Designing a nanobody against a Gfo/Idh/MocA-like oxidoreductase protein

The target is a Gfo/Idh/MocA-like oxidoreductase C-terminal domain-containing protein from Bacilli.

Target sequence: MGHAILGYNKAGEVIANAHFSMGNYNAGILYSLLDSQKFNAGVSGSGDSSVFTIQQIEKALAAYKVFINNEEPLIEGDYLNPDQTQILKFIKNCLATAQKEGSVKVLFA

Starting nanobody, numbered sequentially along the chain: QLQLVESGGGLVQAGGSMRLSCAASRNVDDYVLGWHRQAPGKQRELVAKIVNGAPSYADSVKGRFTISRDNTKNTVYLQMNSLKVEDTAVYYCAATDIFSERKYWGQGTQVTVSS

Folding the sequences together gives this model.
């Protein structure tokens, strides 16, 4: 078991994905960045989805950059572990979709 | 200007527990909050940080310390269990603005763990 967190555009296409093993700390970070802890069922997502605004995704990105680089600005692509890279890529892809379409849908499976 | 005020420090025996509080003068939703400590003769080190309820810990305190926050009171907490003499330090609350990256510090609260 584990977490599959998927971003969709309005056409229903998957535009972002993040996968975490059961108990992975970084899954909890992503739920929290999206104010979505209510969709964290512990060993997986709840199966629910939510629609996020541009502002919500912009805030998630800003917060994560500060969070992982507490002392210095984040240098994109530099010294990130796979889970951190996955979170950044997920948020950036969701942001691109939200900027284009006004929103993005995220499923927490 | 953001002001941070720590409280809850004091003297505790090894193996004991203590809870630190940090009250912020305004809403801190757009900040990464954290606790740092500085032992005598040592550099200040990160102990724990939290964003939107997602915590991260220094290895030396994992499993013993818990950071949490109460958004309704603009307060961040550090629950310290199984305290060791080496946890003796001045503990500082810190907040980093997620947009400007400006960092704010409290004045600190002394924690002394006796054997």

All structures and binding effects described here are computed predictions, not measurements.

1. With the starting nanobody as the reference, is methionine in place of Ser56 bad news for binding? No, predicted binding rises. In the binder's CDR2 loop, serine rests against target Phe67. Methionine keeps that contact and reaches target Leu74 in this model, while binder Phe99 gains a contact with target Lys59. A longer, nonpolar side chain probably suits this hydrophobic patch better than a small hydroxyl group. This design becomes the reference.

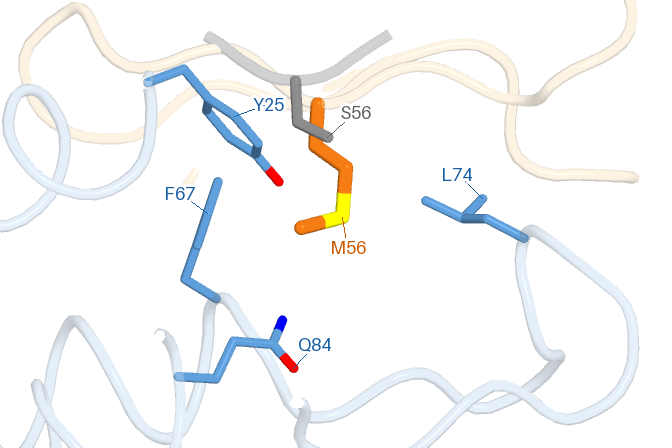
Methionine (orange) in place of binder Ser56 (gray), with target Tyr25, Phe67, Leu74 and Gln84 in blue. Only one of the repeated predictions is pictured each time, with dashes for its possible hydrogen bonds; the text follows the consensus of the predictions, so the two can differ.

2. With tyrosine in place of Ile98, would the binder hold the target more firmly? Yes, it is predicted to. Both side chains at this CDR3 position lie against target Lys59, Ala62 and Ala63, but a broad ring may cover the small alanines more fully. Elsewhere, target Glu71 gains a hydrogen bond from binder His36 and a salt bridge from binder Lys103, and binder Asn52 stops packing against target Ser32. The edit is carried forward.

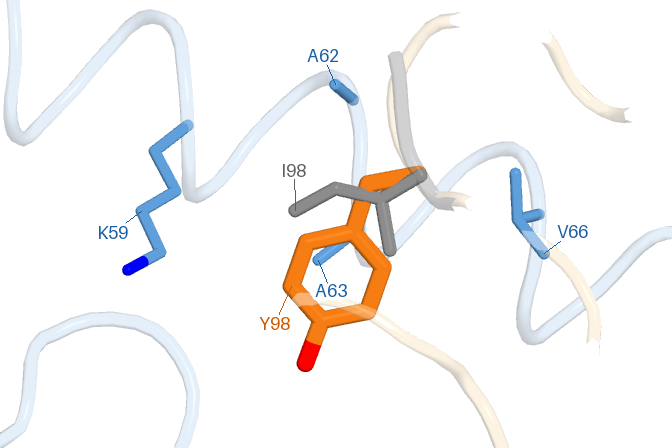
Tyrosine in place of binder Ile98, with target Lys59, Ala62, Ala63 and Val66.

3. Is lysine in place of Asp30 an upgrade? No, it is a large predicted downgrade. The CDR1 aspartate forms a salt bridge with target Lys59, whereas lysine finds no stable partner. Reversing the charge removes an attraction and probably adds repulsion between two positive side chains. The reference keeps Asp30.

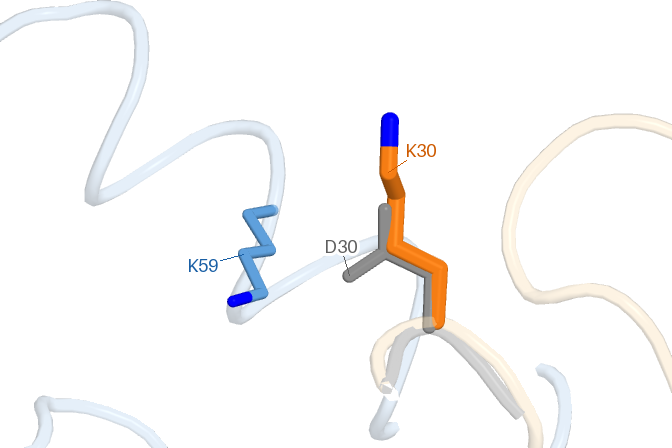
Lysine in place of binder Asp30, with target Lys59.

4. Is complex formation favoured or disfavoured by aspartate in place of Phe99? It is strongly disfavoured in the prediction. The CDR3 phenylalanine lies against target Lys59 and Ala62, while aspartate only grazes Ala62. The salt bridge from binder Lys103 to target Glu71 also goes. An acid might seem a natural partner for target Lys59, but no such pair forms, and the lost nonpolar packing is the likely cost. Phe99 stays.

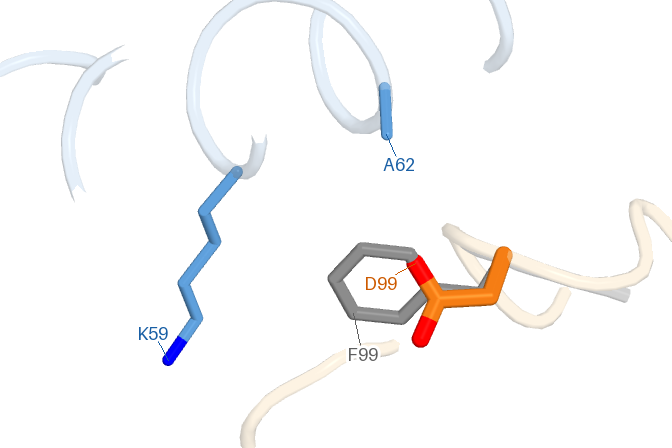
Aspartate in place of binder Phe99, with target Lys59 and Ala62.

5. Does tyrosine in place of Lys49 reduce binding? Yes, predicted binding falls sharply. This CDR2 lysine both leans on target Phe67 and donates a hydrogen bond to its backbone. With tyrosine, the model gives no reliable placement, so the new contacts cannot be read. A rigid ring may be unable to do both jobs of the slender, flexible lysine. The edit is dropped.

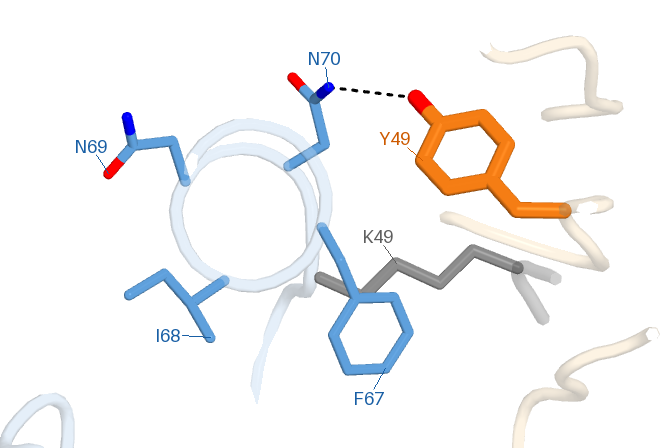
Tyrosine in place of binder Lys49, with target Phe67, Ile68, Asn69 and Asn70.

6. Is valine in place of Gly53 tolerated without loss of affinity? Yes, and predicted affinity even improves. The CDR2 glycine only brushes target Ser32. Valine hydrogen-bonds to that serine through its backbone and sets its side chain against target Gln37. Its neighbours engage too: binder Asn52 packs against target Ser32 and hydrogen-bonds to target Asp35, and the backbone of binder Ala54 bonds to target Ser32. Replacing a flexible glycine may settle the whole turn. Val53 joins Met56 and Tyr98 in the reference.

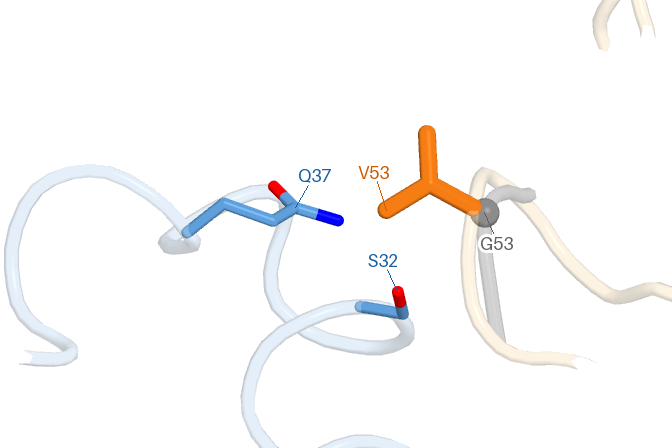
Valine in place of binder Gly53, with target Ser32 and Gln37.

7. Is threonine in place of Lys103 bad news for binding? No, the predicted effect is about neutral. The CDR3 lysine forms a salt bridge with target Glu71, and threonine makes no lasting contact. The bridge seems to contribute little, as often happens when water competes for both charges. The reference is unchanged.

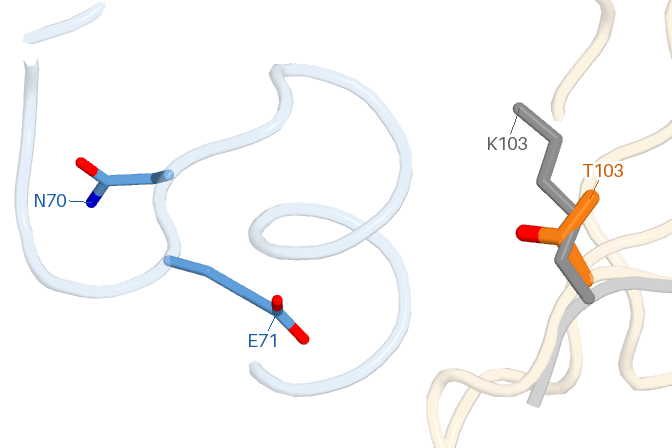
Threonine in place of binder Lys103, with target Asn70 and Glu71.

8. Would glutamine in place of Val51 give a firmer hold on the target? No, the modelled hold is about as firm as before. Glutamine keeps this CDR2 valine's contacts with target Leu33 and Phe67, reaches target Ala63, and hydrogen-bonds to target Ser32 through both backbone and side chain. Binder Pro55 gains a backbone hydrogen bond to target Tyr25, while binder Asn52 loses its packing against target Ser32. The cost of taking a polar amide out of water may cancel the gains. Val51 stays.

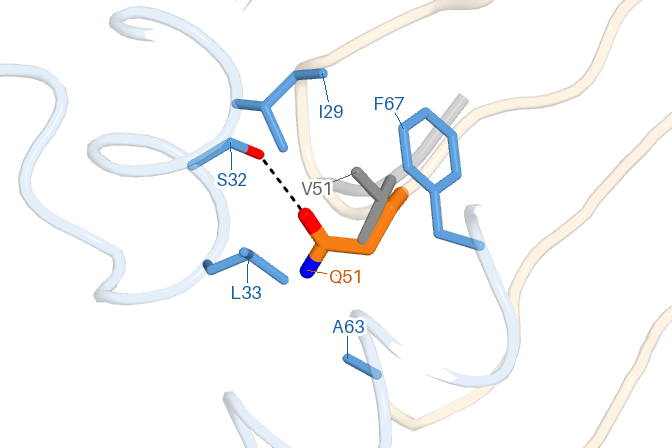
Glutamine in place of binder Val51, with target Ile29, Ser32, Leu33, Ala63 and Phe67.

9. Is methionine in place of Tyr98 an upgrade? No, it is a predicted downgrade. Methionine meets target Lys59, Ala62 and Ala63 just as tyrosine does, but binder Val32 loses contact with target Phe67. Since tyrosine also outperforms isoleucine, a flat aromatic ring appears to fit this helix face better than an aliphatic chain. The reference keeps Tyr98.

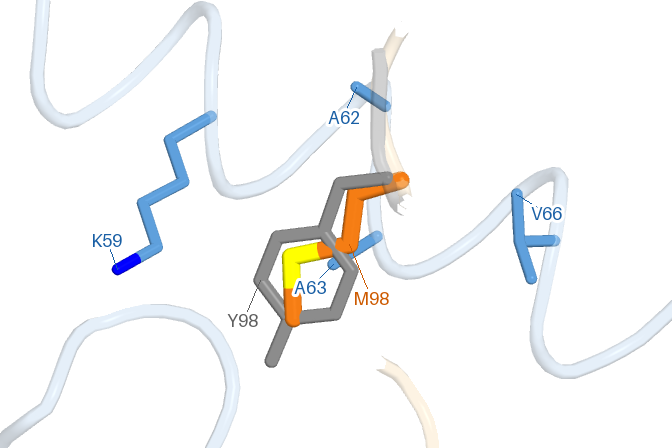
Methionine in place of binder Tyr98, with target Lys59, Ala62, Ala63 and Val66.

10. Does phenylalanine in place of Ile50 favour or disfavour complex formation? It is predicted to disfavour it heavily. Either residue at this CDR2 position only skims target Phe67, and binder Val51 even gains a backbone hydrogen bond to target Ser32. The contacts do not explain the loss, though the larger ring might disturb the nanobody's own packing. Ile50 stays.

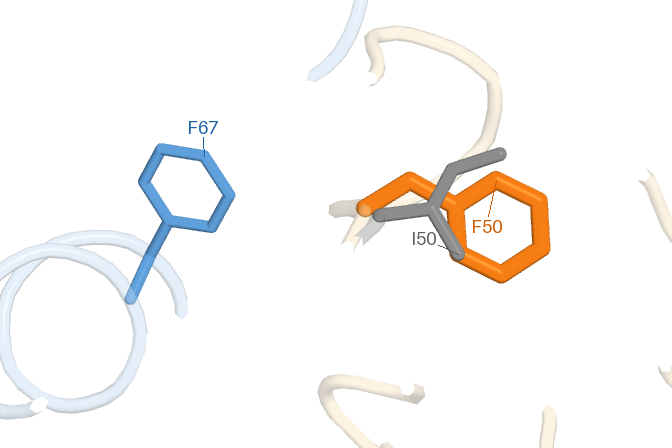
Phenylalanine in place of binder Ile50, with target Phe67.

11. Does valine in place of Ala54 reduce binding? Yes, computed binding drops steeply. The CDR2 alanine touches target Ile29 and bonds through its backbone to target Ser32. Valine touches target Tyr25 and Ile29 but loses that bond. Binder Asn52 trades its packing against target Ser32 and its bond to target Asp35 for a new hydrogen bond to Ser32, and the backbone of binder Pro55 bonds to target Tyr25. The extra bulk probably shifts a closely fitted turn, at a cost the new contacts do not repay. The edit is dropped.

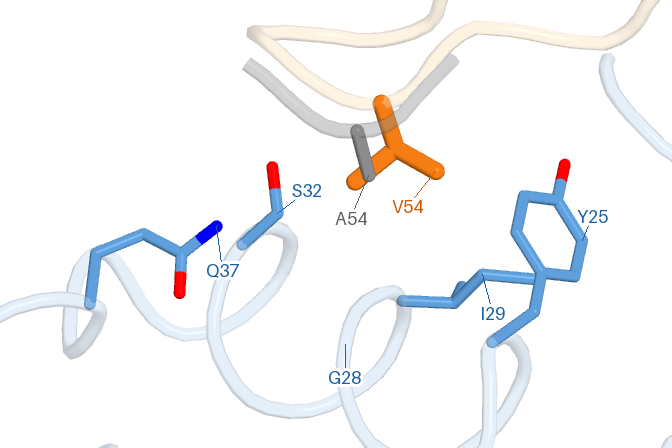
Valine in place of binder Ala54, with target Tyr25, Gly28, Ile29, Ser32 and Gln37.

12. Is arginine in place of Lys103 tolerated without loss of affinity? Yes, with predicted affinity essentially unchanged. Arginine preserves the salt bridge to target Glu71. Keeping the bridge with arginine and losing it with threonine come out alike, which suggests that this position is permissive. The reference retains lysine.

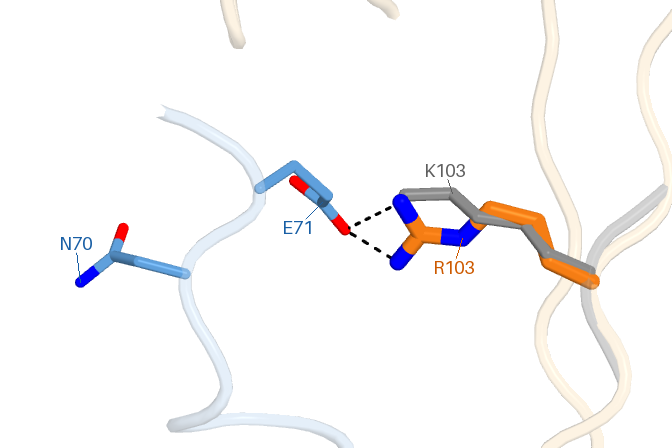
Arginine in place of binder Lys103, with target Asn70 and Glu71.

13. Is isoleucine in place of Val51 bad news for binding? Yes, predicted binding suffers. Isoleucine keeps valine's contacts with target Leu33 and Phe67, adds target Ala63, and makes a backbone hydrogen bond to target Ser32, so the contacts alone do not account for the decline. Because the longer glutamine is tolerated, the trouble may be extra bulk on a stiff, branched side chain. Val51 stays.

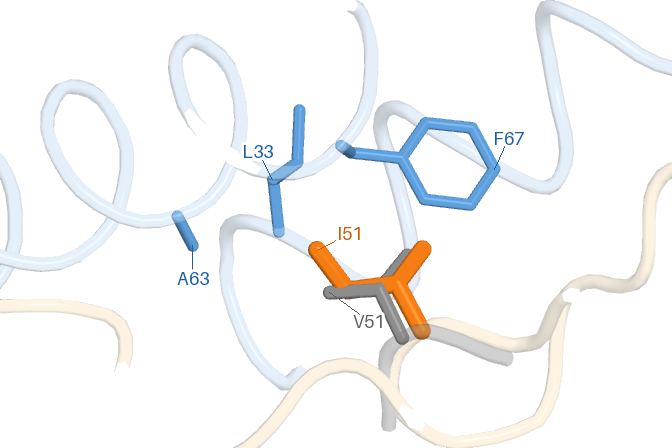
Isoleucine in place of binder Val51, with target Leu33, Ala63 and Phe67.

14. With glutamate in place of Val53, would the binder hold on more firmly? No, it is expected to hold less firmly. Glutamate keeps valine's contacts, adds hydrogen bonds to target Ser32 and Gln37, and packs against Ser32. However, binder Asn52 loses its packing against target Ser32 and its bond to target Asp35, and binder Ala54 loses its backbone bond to target Ser32. The neighbours' losses seem to outweigh the local gains, and a negative charge near target Asp35 may also hurt. The reference keeps Val53.

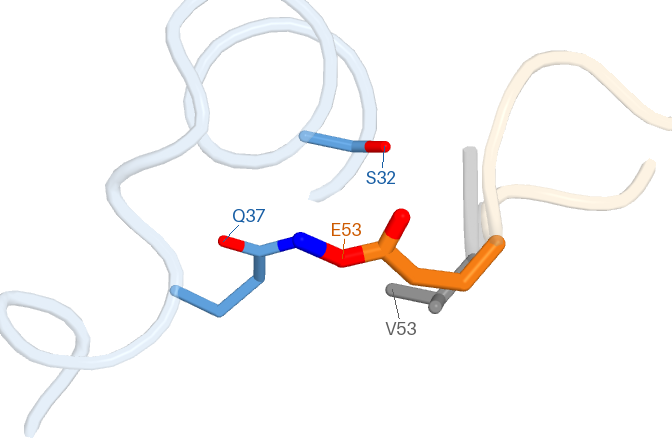
Glutamate in place of binder Val53, with target Ser32 and Gln37.

15. Is threonine in place of Phe99 an upgrade? No, the prediction is a downgrade. Phenylalanine covers target Lys59 and Ala62, whereas threonine holds no consistent contact. Together with the aspartate result, this suggests that the position needs a large, nonpolar side chain to reach the helix. Phe99 stays.

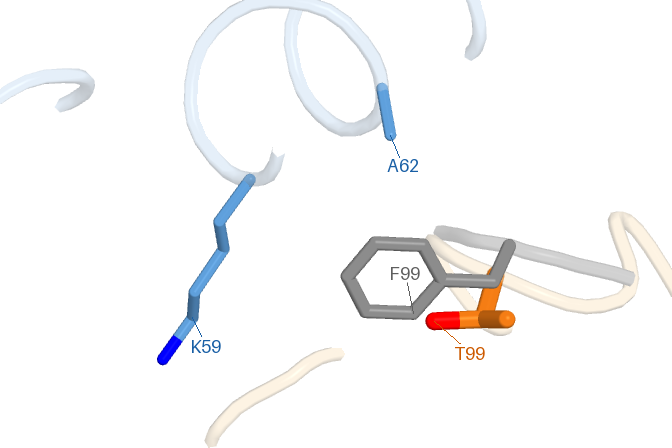
Threonine in place of binder Phe99, with target Lys59 and Ala62.

16. Is complex formation favoured or disfavoured by threonine in place of Val32? It is strongly disfavoured in the model. The CDR1 valine sits against target Val66 and Phe67, while threonine makes only glancing contact with these and target Ala63. The two side chains are nearly the same shape, so the likely cause is a hydroxyl replacing a methyl at a hydrophobic patch. The bridge from binder Lys103 to target Glu71 also disappears, but design 7 suggests that this matters little. The edit is dropped.

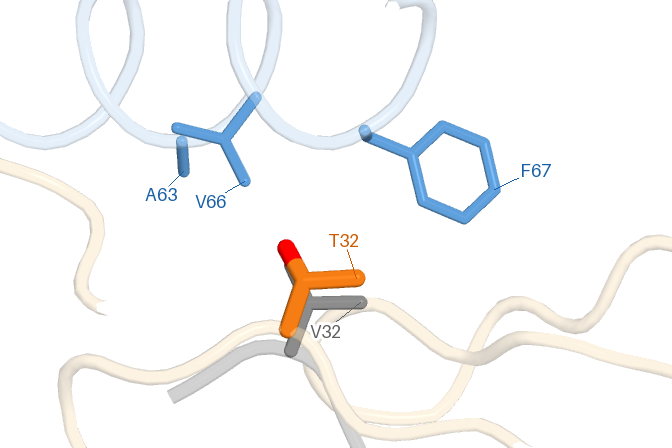
Threonine in place of binder Val32, with target Ala63, Val66 and Phe67.

The best overall is design 6, with methionine in place of Ser56, tyrosine in place of Ile98 and valine in place of Gly53. It is predicted to bind far better than the starting nanobody, and its interface is modelled with confidence.

Its sequence: QLQLVESGGGLVQAGGSMRLSCAASRNVDDYVLGWHRQAPGKQRELVAKIVNVAPMYADSVKGRFTISRDNTKNTVYLQMNSLKVEDTAVYYCAATDYFSERKYWGQGTQVTVSS

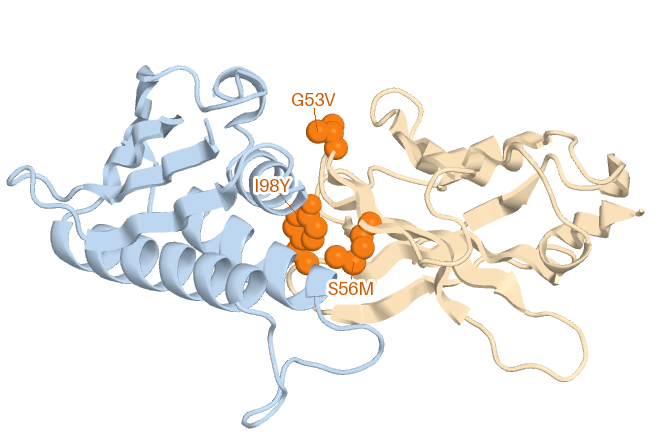
The whole final complex, with the target pale blue, the binder pale orange, and binder Val53, Met56 and Tyr98 side chains as orange spheres.

The predictions favour a binder that covers the target helix from Lys59 to Phe67 with mostly nonpolar surface. Aromatic rings at binder positions 98 and 99 suit the stretch around target Lys59 and Ala62. Binder Val32, Val51 and Met56 gather around target Phe67, and binder Thr96, which is not varied, rests on target Val66. Two charged binder residues appear important: Asp30, paired with target Lys59, and Lys49, bonded to the backbone of target Phe67. Binder position 103 accepts lysine, arginine or threonine about equally.

Around target Ile29, Ser32, Asp35 and Gln37, the predictions favour a CDR2 turn with a hydrogen-bonding Asn52, a compact nonpolar Val53 and a small Ala54. They disfavour added bulk at binder positions 50 and 54, isoleucine at 51, glutamate at 53, tyrosine at 49, a positive charge at 30, and small polar side chains at 32 and 99. Extra contacts at one position are no assurance of better predicted binding, especially when neighbouring residues lose theirs.